The target is a PIN domain-containing protein from Halobacteria, possibly shown here as a single domain of a longer chain. PIN domains are best known as nucleases that cut RNA.

Target sequence: MVVYLDKESLLARLTTNHRSEQKQAVVDRFFELTGQRAYYVTDAYVVAEVVSAFRSQRGAHEALDLYADIKASDMLVQHGSDPWDEGELSTSPRGVMDAAAEFLAQYPKHDVSLQEAILVLQAKRGDDCLFSFDGPLRSLGRACGVSVYPVTEDVYLGS

The binder is a nanobody, a single antibody domain that reaches its target through three loops, CDR1, CDR2 and CDR3. Numbers below count straight along each chain as shown.

Starting binder: QVQLVESGGGLVQAGGSLTLSCVASGRTSSILKMGWFRQAPGKEREFVAAIYTNIDYSNYADSVKGRFTISRDDAKNTVYLQMNSLKPEETAVYYCAAARRPSNNTKTAMFDYWGQGTQVTVSS

This is the structural model for those sequences.
Amino acid sequence: MVVYLDKESLLARLTTNHRSEQKQAVVDRFFELTGQRAYYVTDAYVVAEVVSAFRSQRGAHEALDLYADIKASDMLVQHGSDPWDEGELSTSPRGVMDAAAEFLAQYPKHDVSLQEAILVLQAKRGDDCLFSFDGPLRSLGRACGVSVYPVTEDVYLGS
Amino acid sequence: QVQLVESGGGLVQAGGSLTLSCVASGRTSSILKMGWFRQAPGKEREFVAAIYTNIDYSNYADSVKGRFTISRDDAKNTVYLQMNSLKPEETAVYYCAAARRPSNNTKTAMFDYWGQGTQVTVSS
């Protein structure tokens, strides 16, 4: 099983600092049940965004500690290039950013960033899963045929 | 970079068994998935089975489930395909393949390295 994590899900795996106890319980159970059978994957752009946001909110020291935690984890970090052509970040017109922009143009009503579209496109190309609490990102994943977890938003709302 | 060498192909009667081996060499620490494909004459290369290196997960084509078993020996950088109850339509060249990135997608484009293939012939 290959599971892509967005920024909130990455944080929820590594910290407890900004989410409800119900949401954290959903995260903890999912990773417990899948831990022997799954790769957990994110993108270098997600890591960069999360660490930068943490620096703005908590300061440089805590942001560097978070980055060290990501590196020490079992998280696979992809570099945003087309994984089948180059395996690294690409500046070519057929790079992962160009592919994500074309992909996002097919879904103009979904309120997602280019970075979020890169994550979903990689999950789609791999025939993989997305774990996210973000409504627009979950909606994009479902619309393009990506399996989205948790299955229902109701289990983590309210607290 | 990474070289894959298949062995164990040959002639077997229908209903018989055969074990294929694939030895990986070079920068093998970068490999997260290994698998087997086959190509019958006049047909496209098709997925048979895959195994992941760091998790307890294997994947099979529907046509071989319950008859074929993929396994690995990490100390030897070797992947095996045990083929039981072989059918004449399974006559093909069998290719070992490896990927640097994990994916559930079984298309040939998802694999970075390929072996030269080993012939399997199942007689009636």
């Amino acid at each position: 099983m290959v599971v892509y994590l967005d920024k909130e899900s990455l944080l929820a795996r590594l910290t407890t600092n900004h989410r409800s106890e119900q949401k954290q319980a959903v995260v903890d159970r999912f990773f417990e049940l899948t831990g022997q059978r799954a790769y957990y994957v994110t993108d270098a752009y997600v890591v960069a965004e999360v660490v930068s946001a943490f620096r703005s909110q908590r300061g440089a020291h805590e942001a560097l500690d978070l980055y060290a935690d990501i590196k020490a984890s079992d998280m696979l970090v992809q570099h945003g290039s087309d994984p089948w052509d180059e395996g690294e970040l690409s500046t070519s017109p057929r790079g992962v950013m160009d592919a994500a922009a074309e992909f996002l143009a097919q879904y103009p009503k979904h309120d997602v960033s280019l970075q979020e579209a890169i994550l979903v496109l990689q999950a789609k190309r791999g025939d993989d899963c997305l774990f996210s609490f973000d409504g627009p990102l979950r909606s994009l994943g479902r619309a393009c045929g990506v399996s989205v977890y948790p299955v229902t938003e109701d289990v983590y709302l309210g607290s | 970079q990474v070289q894959l060498v298949e062995s164990g192909g040959g002639l077997v009667q229908a209903g018989g068994s055969l074990t294929l081996s694939c030895v990986a060499s070079g920068r093998t620490s970068s490999i997260l998935k290994m698998g087997w494909f086959r190509q019958a004459p006049g047909k496209e290369r098709e997925f048979v089975a895959a195994i992941y290196t760091n998790i307890d997960y294997s994947n099979y084509a529907d046509s071989v489930k319950g008859r074929f078993t993929i396994s690995r020996d990490d100390a030897k950088n070797t992947v095996y395909l045990q083929m039981n109850s072989l059918k004449p339509e399974e006559t093909a060249v069998y290719y070992c393949a490896a990927a640097r990135r994990p994916s559930n997608n079984t298309k040939t484009a998802m694999f970075d390295y390929w072996g030269q293939g080993t012939q399997v012939t199942v007689s009636s």

The site on the target centers on Y39, a strand residue with an exposed aromatic ring. Around it lie V2 and L76, both greasy, and the polar Q78. To one side run Q36, R37 and A38; to another, the stretch R125, G126, D127 and D128, with W84 nearby. In the starting model, CDR1 and CDR2 cover the Y39 side, while CDR3 spans the middle and reaches G126.

Every structure and ranking here is computed by a structure prediction model, and none has been tested in the laboratory. Each variant is compared with the parent, the best design so far; one that ranks higher becomes the new parent, and otherwise the parent stays.

## N54K in CDR2

Q: Binder residue N54 sits in CDR2, beside the target's Y39. What happens when this short, neutral side chain gives way to a long, positively charged one?

A: The variant ranks higher than the parent, and K54 is carried forward. N54 packs against Y39 and its backbone hydrogen-bonds there; K54 does both too. Nearby, binder L32 now touches Y39 and Y52 touches V2. The longer chain probably offers more surface to lay against the ring.

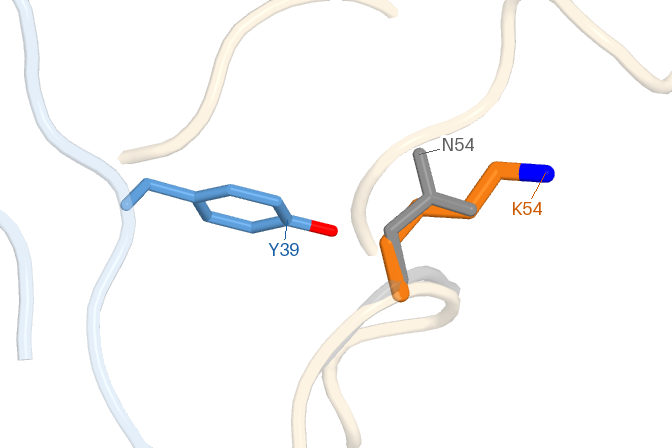
Close-up of N54K, with the old side chain gray, the new one orange and target residue Y39 blue. Here and below, any dashes link polar atoms that lie close in one sampled model; the text follows the consensus of the predictions, so the two can differ.

## P102L in CDR3

Q: P102 is a compact, rigid residue in the middle of CDR3. Would leucine, also greasy but larger and more flexible, serve as well?

A: No: this variant scores far below the parent. P102 rests against V2, Y39 and L76, a greasy patch on the target. With L102 the model settles on no reliable pose, so there are no new contacts to interpret. Since leucine is greasy too, the likely trouble is its shape or flexibility.

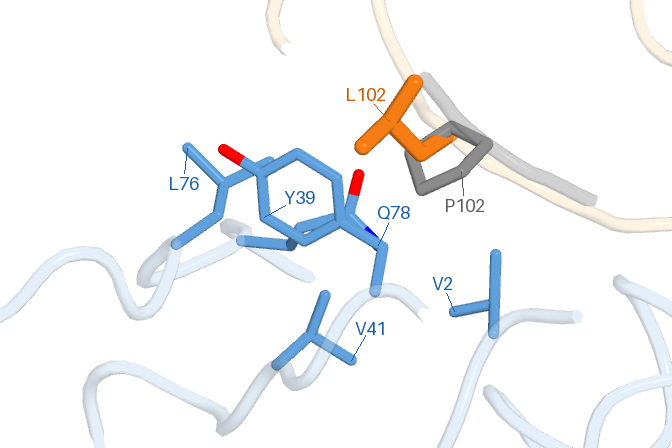
Close-up of P102L, with target residues V2, Y39, V41, L76 and Q78.

## S103T in CDR3

Q: S103 is next along CDR3, near the target's W84 and G126. Threonine keeps the hydroxyl and adds a methyl group. Does the extra bulk matter?

A: The variant ranks lower, so S103 stays. Serine packs against W84 and G126. Threonine keeps the W84 contact and its side chain hydrogen-bonds to the backbone of G126, while binder P102 newly touches V41. An added hydrogen bond does not rescue the ranking; perhaps the larger side chain crowds a tight spot.

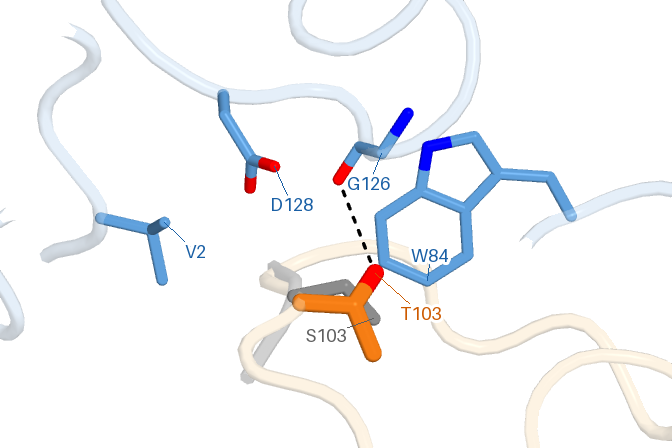
Close-up of S103T, with target residues V2, W84, G126 and D128.

## N105F in CDR3

Q: N105 lies further along CDR3, facing R125 and G126. What if its polar amide is exchanged for a large aromatic ring?

A: The variant falls far below the parent. N105 hydrogen-bonds through its side chain to the backbone of R125, pairs backbone to backbone with G126, and packs there as well. F105 yields no pose the model trusts. A phenyl ring is bulkier and cannot form the side-chain hydrogen bond, which plausibly explains the loss.

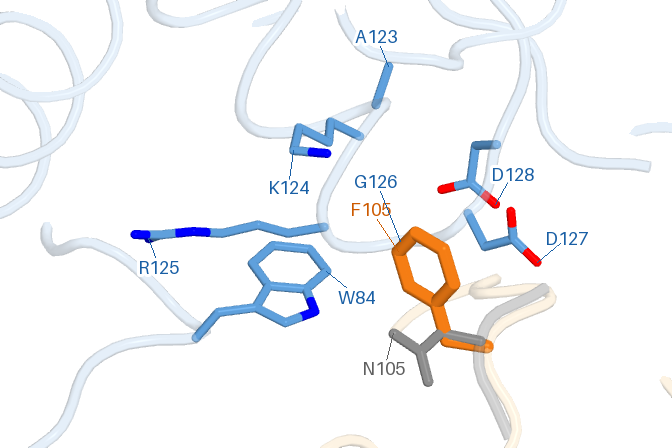
Close-up of N105F, laid onto the earlier design's pose, with target residues W84, A123, K124, R125, G126, D127 and D128.

## K54S in CDR2

Q: The parent now carries K54. Can a small hydroxyl side chain do the same job beside Y39?

A: It ranks lower than the parent, and K54 remains. The backbone hydrogen bond to Y39 survives, and the serine side chain adds another to the same residue, but the packing of K54 on the ring is gone. Serine is probably too short to cover Y39 as lysine does.

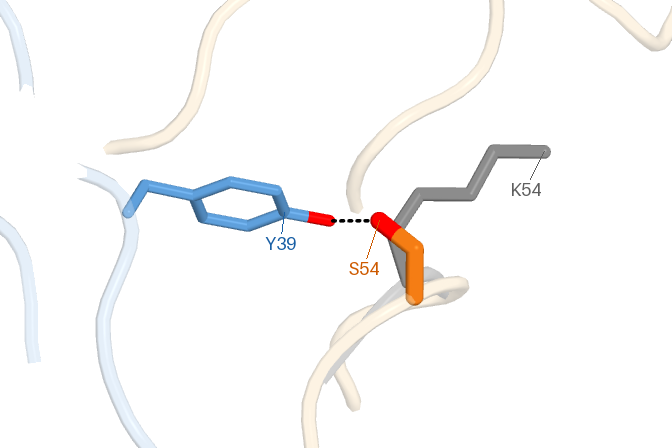
Close-up of K54S, with target residue Y39.

## Y52F in CDR2

Q: Y52 sits in CDR2 over the target's V2 and Y39. Phenylalanine is the same ring without the hydroxyl. Is that hydroxyl useful here?

A: Apparently not, since the variant ranks higher and F52 joins the parent. Both rings pack on V2 and Y39, and binder Y57 gains a contact with M1. The old hydroxyl made no recorded hydrogen bond, so a likely benefit is a less polar surface against greasy neighbors.

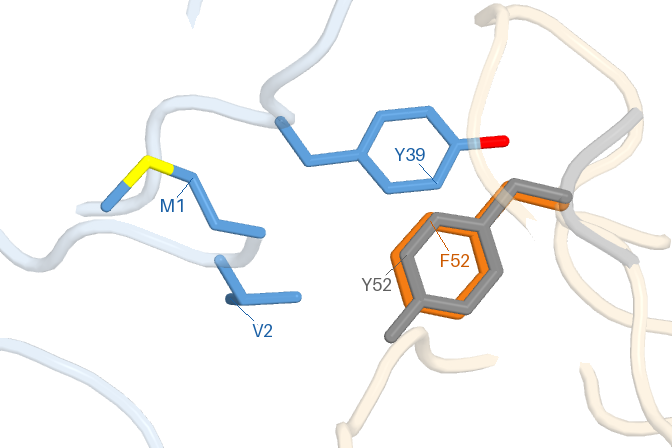
Close-up of Y52F, with target residues M1, V2 and Y39.

## I55K in CDR2

Q: I55 lies in CDR2 along the target's Q36, R37, A38 and Y39. Should a greasy residue here be replaced by a charged one, with R37 so near but D74 also within reach?

A: The variant scores above the parent, and K55 is kept. Isoleucine only packs on those four residues. Lysine packs on all four, hydrogen-bonds through its side chain to the backbone of G35 and A38, and forms a salt bridge with D74. Y57 also touches R37. The opposite charge on D74 is the likeliest reason for the gain.

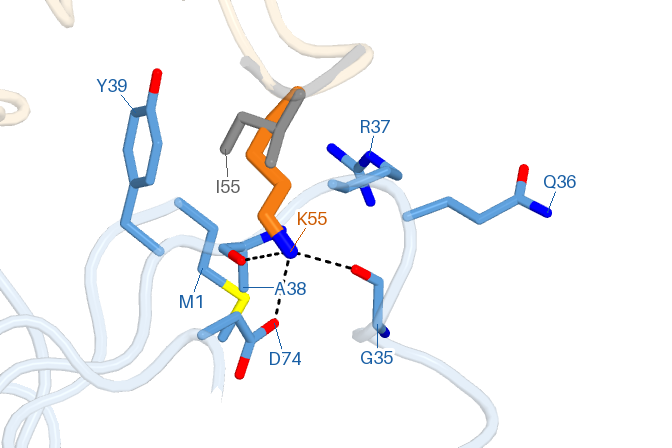
Close-up of I55K, with target residues M1, G35, Q36, R37, A38, Y39 and D74.

## F52H in CDR2

Q: F52 is now the parent's ring over V2 and Y39. Would histidine, a smaller and more polar ring, fit as well?

A: It ranks far lower. F52 packs on M1, V2 and Y39; H52 keeps M1 and Y39 but loses V2. Elsewhere, the N104 side chain gains a hydrogen bond to the backbone of D127, which does not make up the difference. Histidine's polarity probably suits this greasy surface poorly.

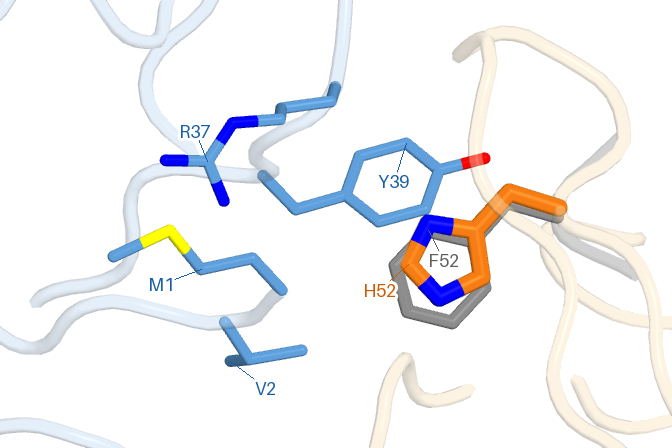
Close-up of F52H, with target residues M1, V2, R37 and Y39.

## L32K in CDR1

Q: L32 is CDR1's contact residue, set against Y39 and L76. Lysine has a long carbon chain too, but ends in a charge. Can it stand in?

A: The variant ranks below the parent. K32 still packs on Y39 and L76, but the backbone hydrogen bond from position 32 to Y39 disappears. So do K54's own hydrogen bond and packing on Y39. The replacement seems to disturb how the two loops sit on that residue.

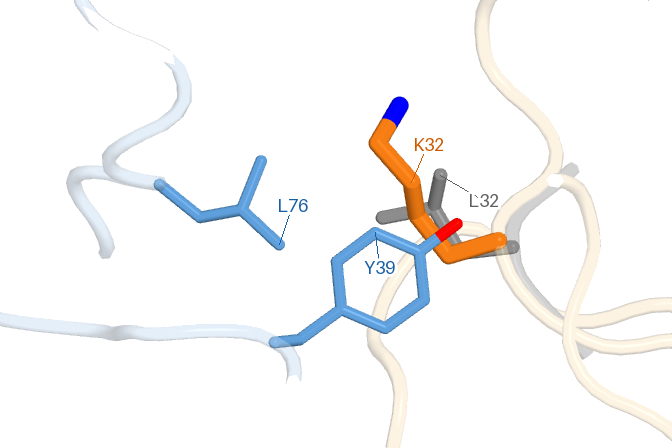
Close-up of L32K, with target residues Y39 and L76.

## D112G in CDR3

Q: D112 is near the end of CDR3 and has no steady contact with the target. Does removing its side chain and charge change anything?

A: Hardly: the variant ranks about level with the parent, which stays. G112 only grazes D85 and E86. Around it, R101 gains hydrogen bonds to Q122 and to the backbone of D82, and Y113 gains one to E86. These additions bring no clear advantage, and the contacts do not say why.

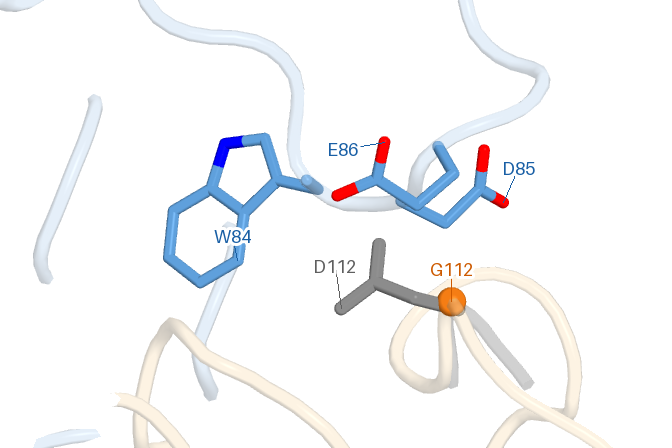
Close-up of D112G, with target residues W84, D85 and E86.

## P102I in CDR3

Q: Back to P102, over V2, Y39 and L76. Isoleucine is greasy and branched close to the backbone. Is it a better match for proline than a straight swap of greasiness suggests?

A: The variant ranks far lower than the parent. I102 touches the same three residues and adds a backbone hydrogen bond to Q78, while R101 gains a salt bridge with D82 and a hydrogen bond to the backbone of H79. Yet L32 loses its hydrogen bond to Y39 and its contact with L76, and K54 no longer packs on Y39. Proline's compact, rigid shape may be what lets the neighboring loops settle.

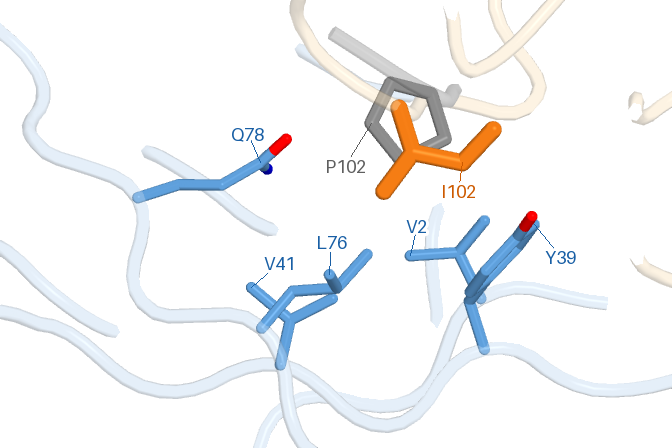
Close-up of P102I, with target residues V2, Y39, V41, L76 and Q78.

## N104K in CDR3

Q: N104 sits by G126, D127 and D128. With two acidic residues so close, would a positive charge help?

A: It does not; the variant scores far below the parent. K104 keeps the backbone hydrogen bonds to G126 and D128 and packs on D127, but forms no recorded salt bridge. Elsewhere, Y57 loses R37 and R101 loses its hydrogen bond to Q78. Those losses may contribute, though they hardly account for so large a drop.

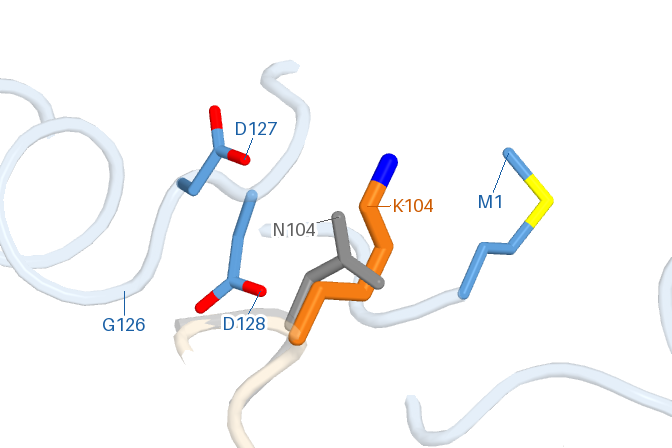
Close-up of N104K, with target residues M1, G126, D127 and D128.

## L32I in CDR1

Q: Leucine and isoleucine have the same atoms, branched differently. Does position 32 notice?

A: Very much so: the variant ranks far below the parent. I32 still packs on Y39 and L76, but the backbone hydrogen bond to Y39 is missing, as it was with K32. The changed branching may shift the loop, though the contacts do not show why isoleucine fares so badly.

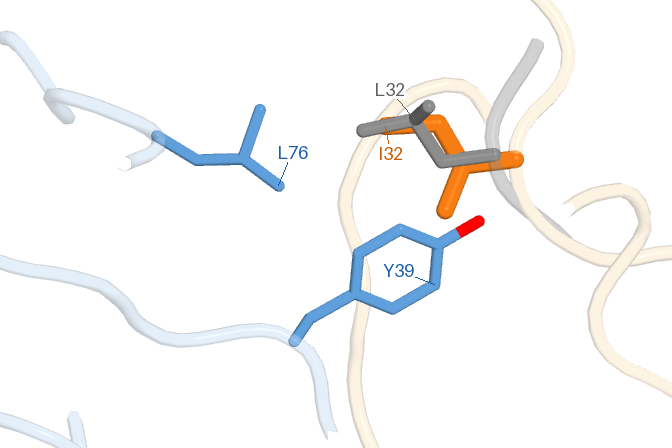
Close-up of L32I, with target residues Y39 and L76.

## R100M in CDR3

Q: R100 lies early in CDR3 without a steady contact on the target. What does trading its charge for a greasy methionine do?

A: Next to nothing: parent and variant rank about the same, and R100 stays. Neither side chain holds a steady target contact, which fits the flat result.

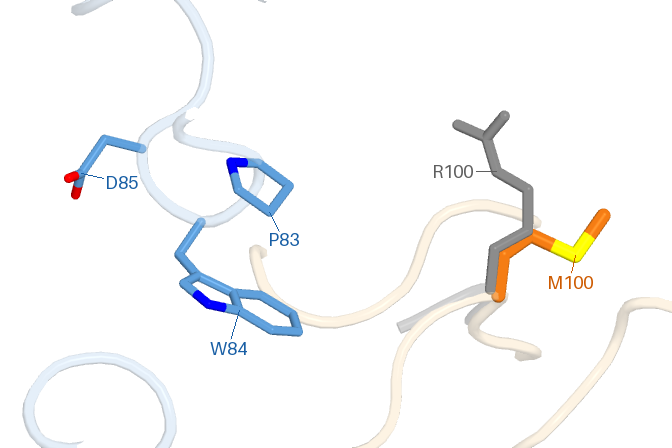
Close-up of R100M, with target residues P83, W84 and D85.

## S103A in CDR3

Q: If a larger residue is one test of S103, a smaller one is another. Can alanine, without the hydroxyl, replace it?

A: The variant ranks lower. Both S103 and A103 pack on G126, and no contact is recorded as lost. The hydroxyl may matter in a way the contact list misses, but the contacts themselves do not explain the result.

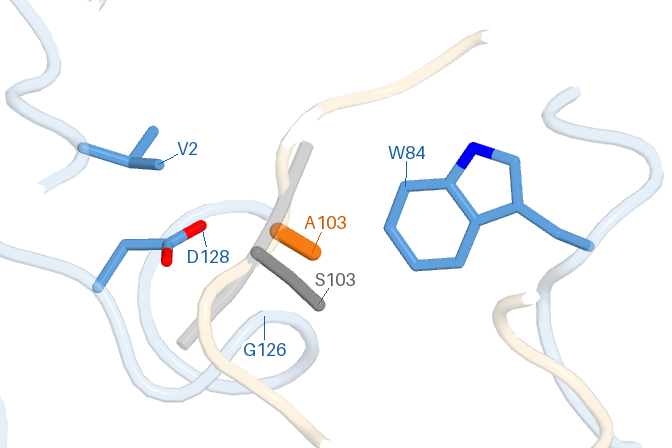
Close-up of S103A, with target residues V2, W84, G126 and D128.

## N105T in CDR3

Q: Threonine is polar and much smaller than phenylalanine. Is that enough to stand in for N105?

A: Not quite, as the variant ranks below the parent. T105 keeps the backbone pairing and packing with G126 but loses the side-chain hydrogen bond to the backbone of R125. In addition, binder R101 now sits near R125, a like charge, while M110 packs on it. The missing hydrogen bond is a reasonable suspect.

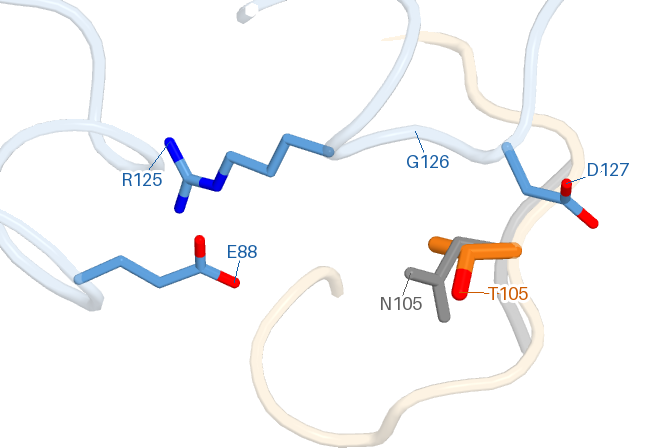
Close-up of N105T, with target residues E88, R125, G126 and D127.

## F52Y in CDR2

Q: K55 now sits close to position 52. In this new setting, does the tyrosine hydroxyl earn its place?

A: The variant ranks lower, and F52 stays. Y52 gains a side-chain hydrogen bond to the backbone of M1 and still packs on M1 and Y39, but it loses V2. Y57 also drops M1, and R101 no longer packs on Q78. One polar bond probably does not repay the lost greasy contact.

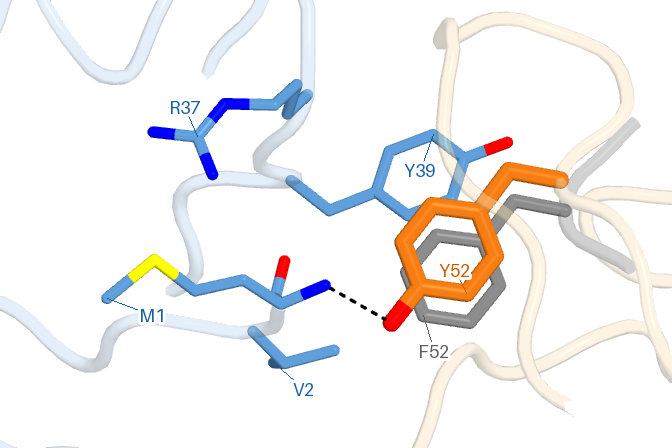
Close-up of F52Y, with target residues M1, V2, R37 and Y39.

## The best design

The best design carries Y52F/N54K/I55K, all in CDR2, and ranks far higher than the starting binder.

Final binder: QVQLVESGGGLVQAGGSLTLSCVASGRTSSILKMGWFRQAPGKEREFVAAIFTKKDYSNYADSVKGRFTISRDDAKNTVYLQMNSLKPEETAVYYCAAARRPSNNTKTAMFDYWGQGTQVTVSS

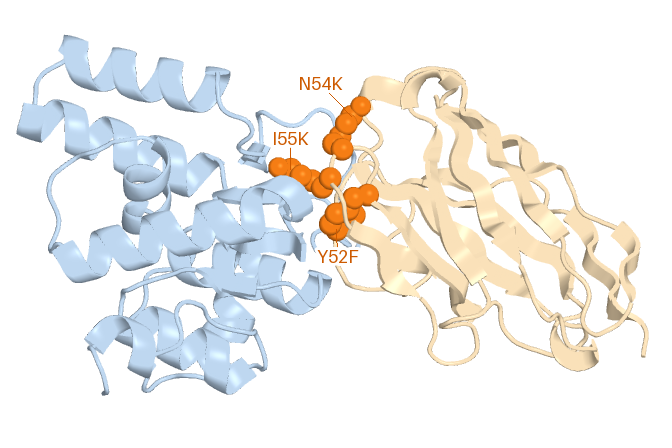
The whole final complex, target pale blue and binder pale orange, with the side chains that differ from the start as orange spheres.

## What this target wants from a binder

The predictions favor a binder that covers Y39 from several sides. At position 52, they favor a plain aromatic ring against M1, V2 and Y39; tyrosine and especially histidine rank lower. At 54, a long side chain that packs on Y39 does better than asparagine or serine. At 55, lysine can reach D74 while still packing along Q36 to Y39, and it ranks above isoleucine.

Leucine at 32 and proline at 102 are best left alone. Their replacements often keep the greasy contacts yet still rank lower, so greasiness alone is not enough; shape seems to count.

Where CDR3 meets R125 to D128, small or medium polar residues are favored: serine at 103, asparagine at 104 and 105. Avoid a bulky ring at 105, and do not assume that lysine at 104 will profit from the nearby acids. Why serine beats alanine at 103 remains unclear.

Positions 100 and 112 look tolerant, at least to the one replacement tried at each. D56 and R101 also make contacts in the final model, but neither was varied, so their preferences remain open.